The starting design is an 89-residue minibinder that lays its first two helices against a HicB-like antitoxin domain-containing protein from a toxin-antitoxin system.

Target sequence: MKKYTLPVVIEKDEDGYFAMCPALKGCYSQGDTYEEALENIKDAIRLVLQDMEECEDLISDINSFSLVAVEVTA

Starting design: QSRRLSRRKRRKLIAKFFTKLRQVIRDLPREERIMIYEAMDEAAESYQEFEKLMELLAKLAEKHSEDEEFKEAVDEFFDDVEEALRKAQ

Backbone model:
């Protein structure tokens, strides 16, 4: 088994939580809670990684990711 | 009139679909599972690719017509899409 550290984006709106892993094709999930959406995206990631050989190139020396929401007026 | 579903709505529809599909997708050959992942990725980017995803799923549901769980997941997705399109009018 290989260990992967991958970025996940979680968005919340009035319909619940949407999650995606931008490093993988078509890797989306949803949940009614933050924790559910997080667990669901982890399951989606495992499935996609197991099916796609090219995902083995995702092993990286990046120790962490940071995502910042920025408000801009234009 | 060309924009029937926004990118955000398409992403949410796909996310709901894939959340259910994960539970049943292993019934399909690996090559078909990969086709679905790639089609979902493209479908988030344009409505034309979203229509191609629906066409792929209809074809696979017909090919695997005795897989009731897969067929149910696809039917639920189509119902959700039809409802979203109705609200967009």
């Amino acid at each position: 088994m290989k260990k992967y550290t991958l970025p996940v984006v979680i968005e919340k709106d009035e319909d619940g939580y949407f999650a995606m892993c931008p490093a993988l094709k078509g890797c989306y999930s949803q949940g009614d809670t933050y924790e559910e959406a997080l667990e669901n995206i982890k399951d989606a990631i495992r499935l996609v990684l197991q099916d796609m050989e090219e995902c083995e190139d995702l092993i990286s020396d990046i120790n962490s990711f940071s995502l910042v929401a920025v408000e801009v007026t234009a | 009139q060309s924009r029937r579903l926004s990118r955000r709505k398409r992403r949410k529809l796909i996310a709901k679909f894939f959340t259910k599909l994960r539970q049943v997708i292993r019934d399909l050959p690996r090559e078909e599972r990969i086709m679905i992942y790639e089609a979902m990725d493209e479908a988030a980017e344009s409505y034309q690719e979203f229509e191609k995803l629906m066409e792929l799923l209809a074809k696979l549901a017909e090919k695997h017509s005795e897989d009731e769980e897969f067929k149910e997941a696809v039917d639920e997705f189509f119902d959700d899409v039809e409802e979203a399109l109705r609200k967009a009018q």

Every structure here is computed, and every verdict on binding comes from a prediction, not a measurement.

The binder's first helix crosses the target's strands around F18 and Y28, forms salt bridges with target E11, D13 and D15, and reaches a target helix at N40, D43 and A44. The binder's second helix meets that same helix at L47, V48 and D51, along with the target loop holding K25 and G26. Mutations always refer to the binder, and each mutant is made from the best design so far and compared with it.

## Mutant 1

Do R11F, F18M and I34Q give the binder better predicted affinity than the starting design has? Yes, they do. In the first helix, R11 gives up a salt bridge with target E11, but the new ring lies across target E11, F18, A19, M20 and Y28, plausibly covering more nonpolar surface. Binder residue 18 shifts from target A44, L47 and V48 to Y28. In the second helix, Q34 hydrogen-bonds to the backbone of target D51, which isoleucine only rested against. The three share the credit and are all carried forward.

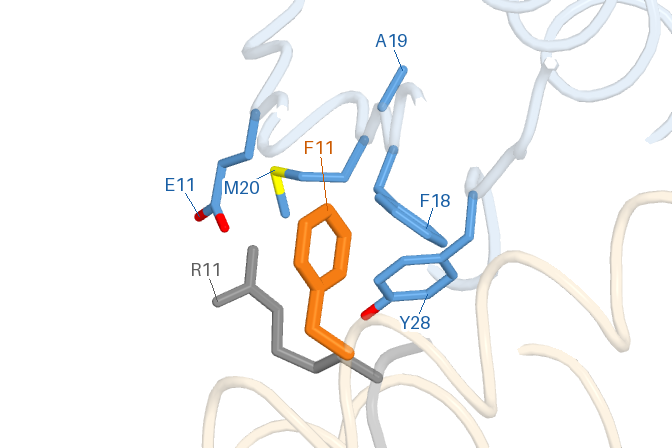
R11F, with the old side chain in gray, the new one in orange, and target E11, F18, A19, M20 and Y28 in blue. Here and below, any dashes link polar atoms that lie close in one sampled model; the text counts only contacts that most of the models share.

## Mutant 2

If the binder carried I14M, M18L and R22H, would its predicted binding get stronger? No, it would weaken sharply. Positions 14 and 18 both stay on target Y28. Histidine at 22, however, merely touches target D43, losing arginine's salt bridge there, its hydrogen bond to N40 and its contact with A44. That loss may contribute, though it is not tested alone.

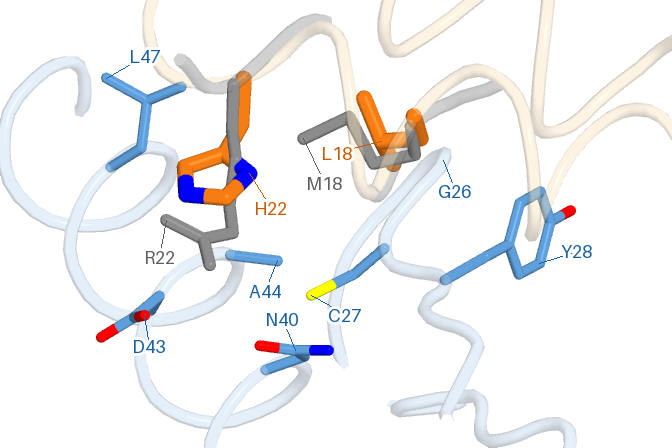
R22H and M18L near target Y28, N40, D43 and A44.

## Mutant 3

With R22W and Y37P, is binding predicted to tighten or loosen? It loosens greatly. W22 leaves target N40 and D43 for G26, L47 and V48. In the second helix, Y37 has been covering target G26, L47, V48 and D51 and hydrogen-bonding to D51, whereas proline reaches only K25. Proline also lacks the backbone NH that a helix relies on, so it may disturb the fold.

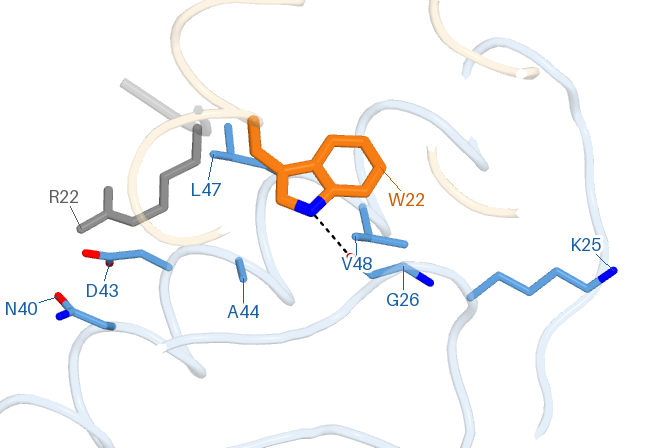
R22W among target G26, N40, D43, L47 and V48.

## Mutant 4

Is the mutant with R26P, M40A and A44L predicted to be better, worse or tied? Tied. Proline in the binder's loop drops contact with target L47 and a hydrogen bond to Q50. In the second helix, A40 withdraws from target G26 and only grazes Y28, while L44 reaches M20 and Y28. The gain may offset the losses, and none of the mutations is kept.

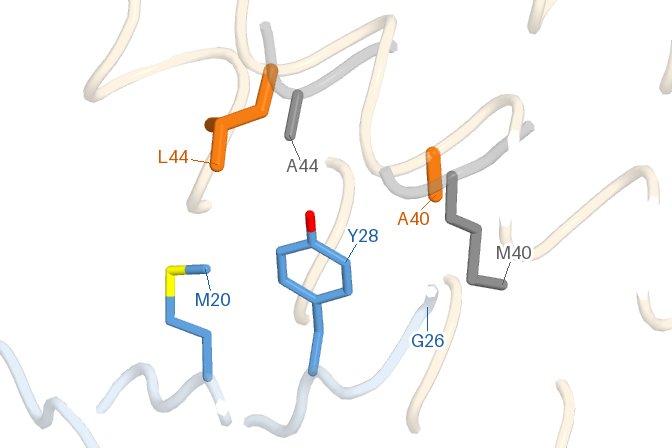
A44L and M40A beside target M20, G26 and Y28.

## Mutant 5

Would R30L with S65G be expected to mature affinity? No, it stays flat. Leucine in the second helix loses arginine's hydrogen bond to the backbone of target D51 but lies against D51, E54 and C55, and binder R33 gains a salt bridge with target E54. This looks like an even trade. Loop position 65 has no lasting target contact either way.

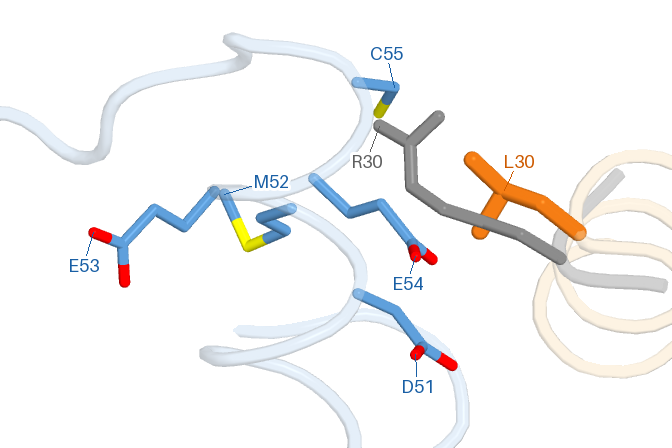
R30L near target D51, E54 and C55.

## Mutant 6

Are F11I, R30S and Y37W positive, negative or null for predicted affinity? Strongly negative. Isoleucine reaches only target Y28 out of the broad patch that F11 covers, and the short serine hardly meets target D51. W37 retains most of tyrosine's contacts, including the hydrogen bond, but loses target G26. The reduced coverage at 11 is a likely contributor.

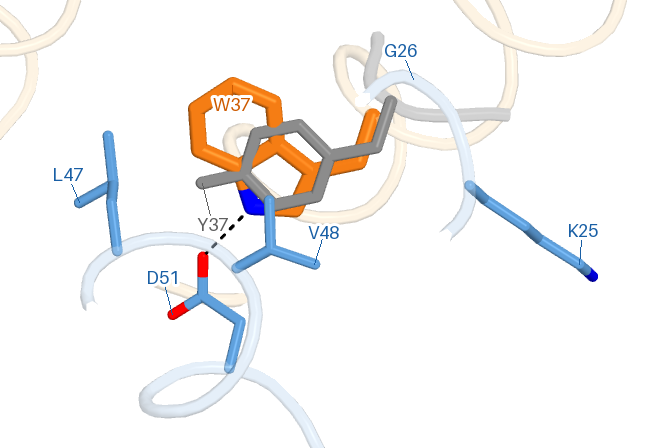
Y37W with target G26, L47, V48 and D51.

## Mutant 7

Do F11A, R22Y and R33H give better predicted affinity than the best design so far? No, far poorer. The complex cannot be modelled reliably, so the new contacts are unknown. The mutations remove the ring over the target's strands and the arginines that pair with target D43 and D51, changing three attachment points at once.

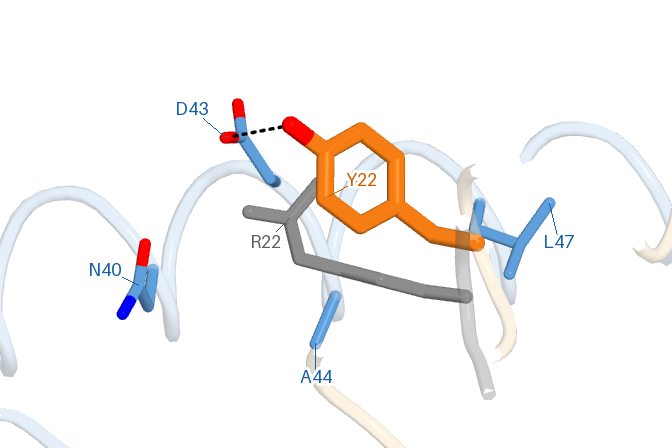
R22Y at the site of target N40, D43, A44 and L47.

## Mutant 8

Would modelled binding strengthen if the binder carried I14W, E38W and D41I? No, it would fall steeply. W14 still sits on target Y28. W38 abandons a salt bridge with target K25 for contact with M52 and E54, and I41 cannot make aspartate's hydrogen bonds to target Y28 and the G26 backbone. This lysine-bearing loop seems to suit acidic partners better than greasy ones.

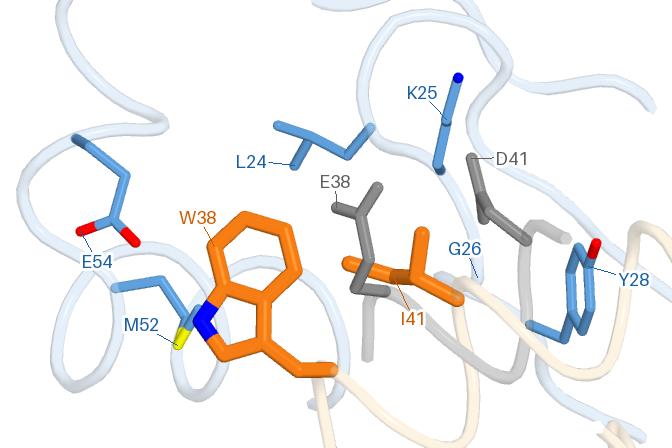
D41I and E38W with target K25, G26, Y28, M52 and E54.

## Mutant 9

Do R22K and R33K tighten or loosen the predicted binding? Seemingly neither. The lysines preserve the salt bridges with target D43 and D51, as their positive charge would suggest. K22 loses the hydrogen bond to target N40 and the contact with A44 at no evident cost. The best design so far stands.

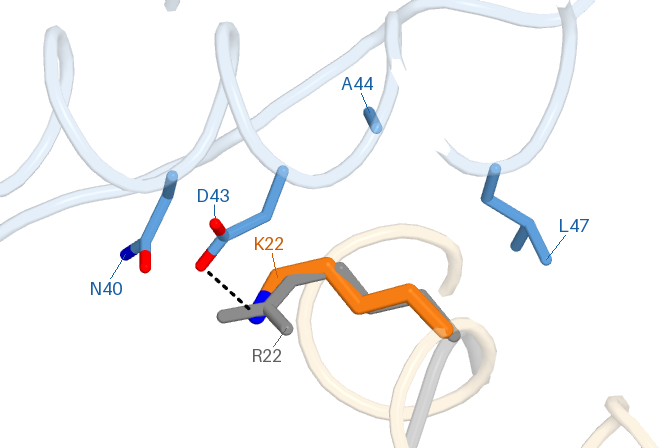
R22K near target N40, D43 and A44.

## Mutant 10

Does the prediction put R8I with Y37E ahead, behind or level? Far behind, with no trustworthy placement of the binder. Isoleucine cannot keep R8's salt bridge with target D13. Glutamate would replace a ring on target L47 and V48 with a negative charge beside D51, probably a poor match.

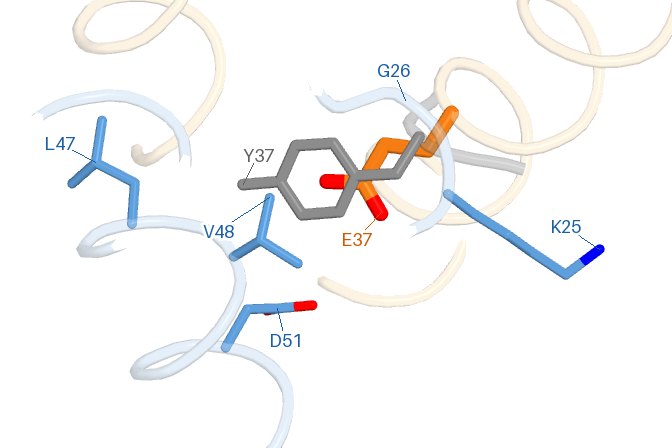
Y37E at the site of target G26, L47, V48 and D51.

## Mutant 11

Are K12S, I14V and M40N predicted to mature affinity? No, they erode it severely, and the binder's position becomes uncertain. Serine lacks the charge that pairs K12 with target D13 and D15, valine offers less surface to Y28, and asparagine puts a polar group where methionine meets G26 and Y28. Any of these could matter.

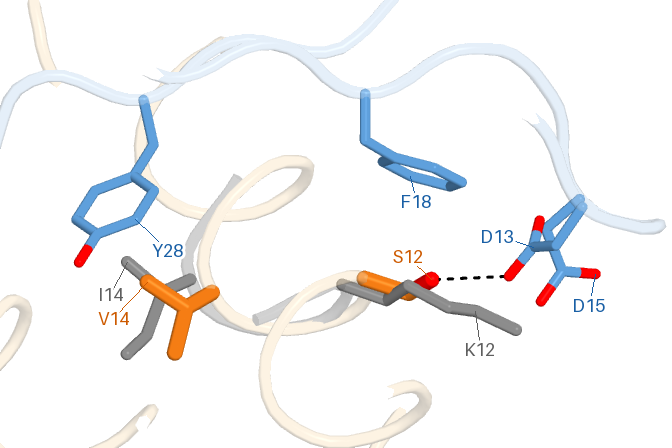
K12S and I14V at the site of target D13, D15, F18 and Y28.

## Mutant 12

How do K12N and I25Y rate for predicted affinity? Heavily negative. N12 hydrogen-bonds to target D13 and still touches F18, but both of lysine's salt bridges disappear. In the binder's loop, tyrosine fails to hold isoleucine's contact with target L47. A neutral amide appears to be a weak substitute beside two aspartates, though the loop change may share the blame.

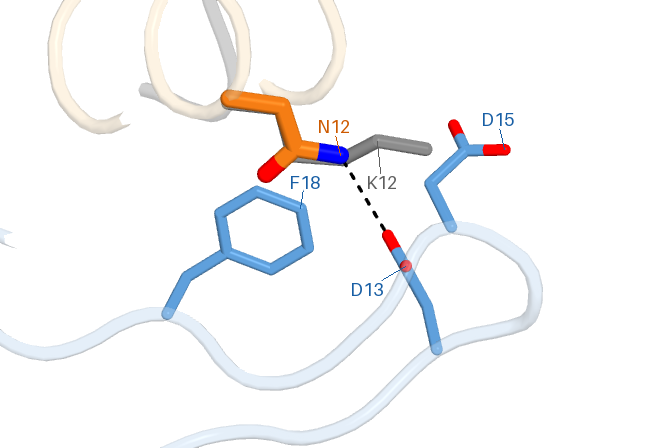
K12N with target D13, D15 and F18.

## Mutant 13

Is affinity predicted to improve with F11R, M18Y and E38Q? No, it is much poorer, and no dependable bound arrangement emerges. Restoring arginine removes the ring from the target's strands, tyrosine adds bulk where methionine meets target Y28, and glutamine cancels the charge facing target K25. The starting design binds in its model with R11, so that reversal alone may not explain the collapse.

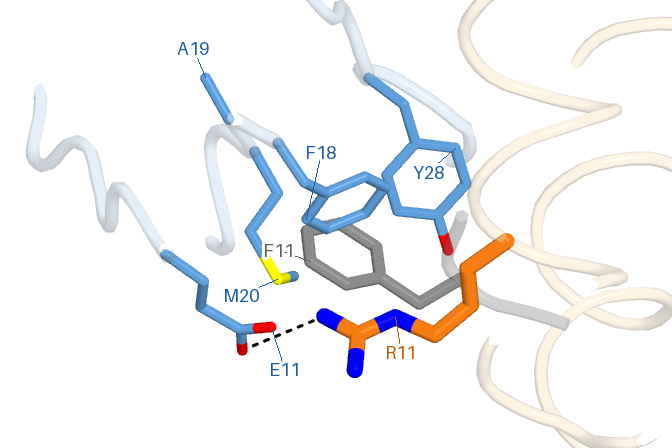
F11R at the site of target E11, F18, A19, M20 and Y28.

## Mutant 14

If the binder carried F11M, R30K and A44G, would binding be expected to strengthen? No, it would weaken greatly. M11 keeps target F18 and Y28 but loses E11, A19 and M20, suggesting that a flexible chain covers this patch less well than a flat ring. K30 loses the hydrogen bond to the backbone of target D51. Glycine gives up a faint contact with target Y28 and may destabilize the second helix.

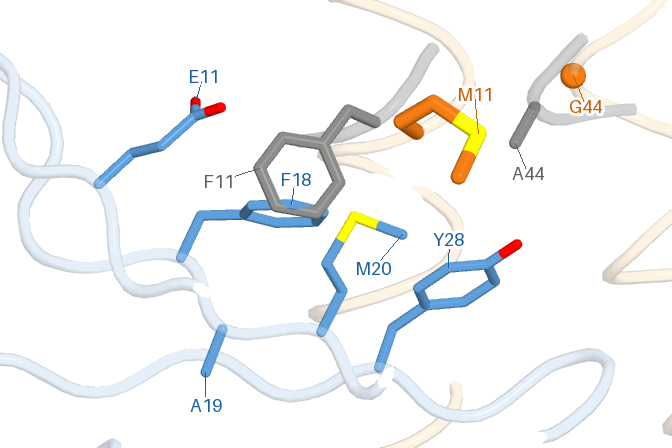
F11M and A44G with target E11, F18, A19, M20 and Y28.

## Mutant 15

With R22T and Q48A, does the computed binding tighten or loosen? It tightens. Threonine gives up the salt bridge with target D43 and the hydrogen bond to N40, and settles against A44 and L47, while binder T19 gains contact with target N40. A compact side chain may fit this nonpolar spot well. Position 48, in the third helix, has no persistent target contact, but an indirect effect remains possible. Both mutations are carried forward.

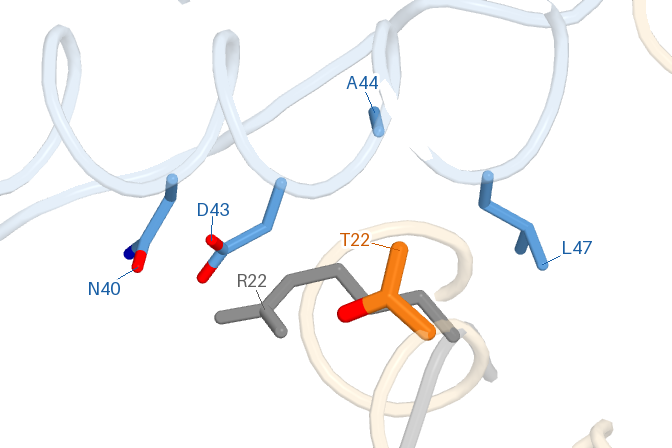
R22T near target N40, D43, A44 and L47.

## Mutant 16

Is the mutant with A73I and F78R predicted to be better, worse or tied? Tied. Both positions lie in the fourth helix and make no sustained contact with the target before or after. A few contacts appear elsewhere, including a hydrogen bond from binder R26 to target Q50, without a clear benefit. Neither mutation is kept.

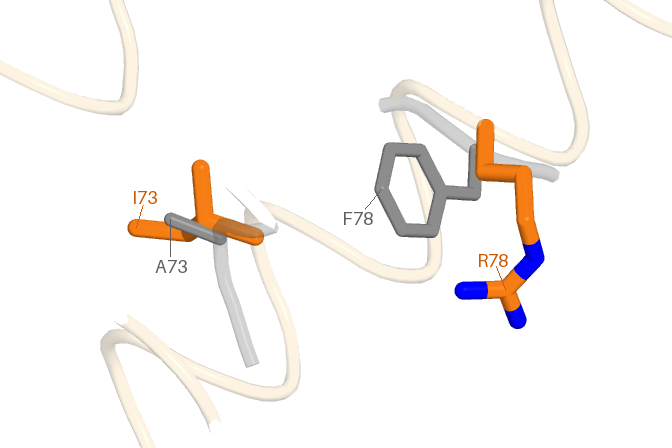
A73I and F78R, with no target residue close enough to be drawn.

## Mutant 17

Would R30L, A44V and K52G count as affinity-maturing in the prediction? No, affinity holds level. L30 again lies on target D51, E54 and C55, giving up a backbone hydrogen bond to D51 and a salt bridge with E53, while binder R33 pairs with target E54. V44 meets target Y28 more fully than alanine, and position 52 stays off the interface. The exchanges seem to balance, and none is kept.

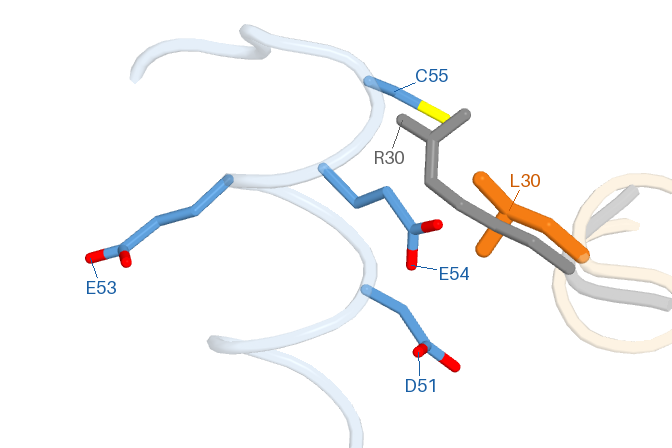
R30L beside target D51, E53, E54 and C55.

## Mutant 18

Do M18Q and Y37H come out positive, negative or null for predicted affinity? Very negative. Q18 gains hydrogen bonds to the backbone of target G26 and Y28 but leaves A44. H37 stays on target L47 and V48 yet no longer reaches D51, and binder D41 loses its hydrogen bond to target Y28. The new polar contacts apparently do not repay these losses.

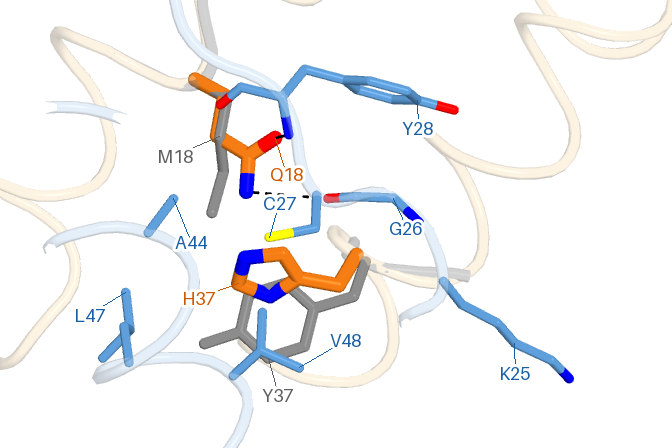
Y37H and M18Q among target G26, Y28, A44, L47, V48 and D51.

## Mutant 19

Do R8A, I25Y and Y37W give better predicted affinity than the best design so far? No, far poorer. Alanine loses R8's salt bridges with target E11 and D13. Y25 keeps contact with target L47, and W37 keeps L47, V48 and the hydrogen bond to D51, though it rests against D51 less. The lost charge is the most visible change, but the larger rings may also fit poorly.

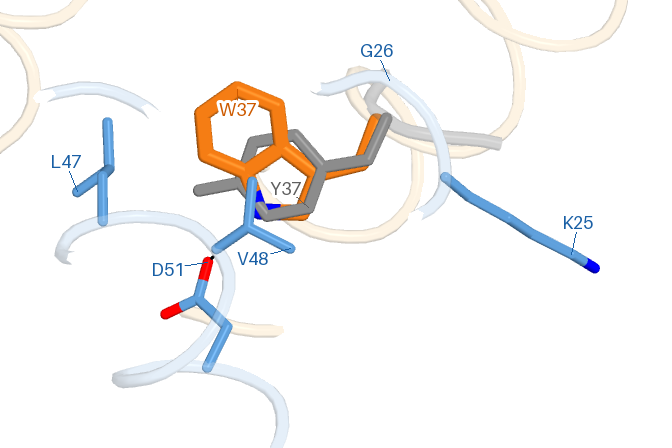
Y37W near target L47, V48 and D51.

## The best design overall

The best design is mutant 15, which carries R11F, F18M, R22T, I34Q and Q48A. It is predicted to bind far better than the starting design, with a confidently modelled interface.

Final design: QSRRLSRRKRFKLIAKFMTKLTQVIRDLPREERQMIYEAMDEAAESYAEFEKLMELLAKLAEKHSEDEEFKEAVDEFFDDVEEALRKAQ

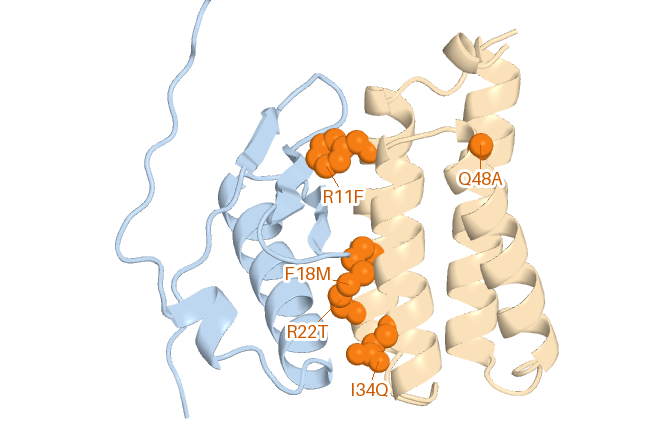
The whole final complex, with the target in pale blue, the binder in pale orange, and side chains that differ from the start as orange spheres.

## What this target wants

The predictions favor a nonpolar center with matched charges around it, although the mutations come in groups and individual roles are inferred. On the binder, the center calls for phenylalanine at 11 over the target's strands, I14 and M18 on target Y28, a compact threonine at 22 against target A44 and L47, and I25 on L47. Tyrosine at 37 both covers target L47 and V48 and hydrogen-bonds to D51.

Around the edge, the predictions favor positive binder residues at 8 and 12 for target E11, D13 and D15, and arginine or lysine at 33 for target D51, whose backbone also bonds with Q34. Acidic binder residues at 38 and 41 suit target K25 and Y28. Binder positions 30 and 44 tolerate some variation, and changes in the fourth helix bring no clear gain.

The changes to avoid are replacing binder F11 or Y37, putting a ring at 22 or 25, and removing the charges at 8, 12, 38 or 41. Every mutant that includes one of these is predicted to bind far worse.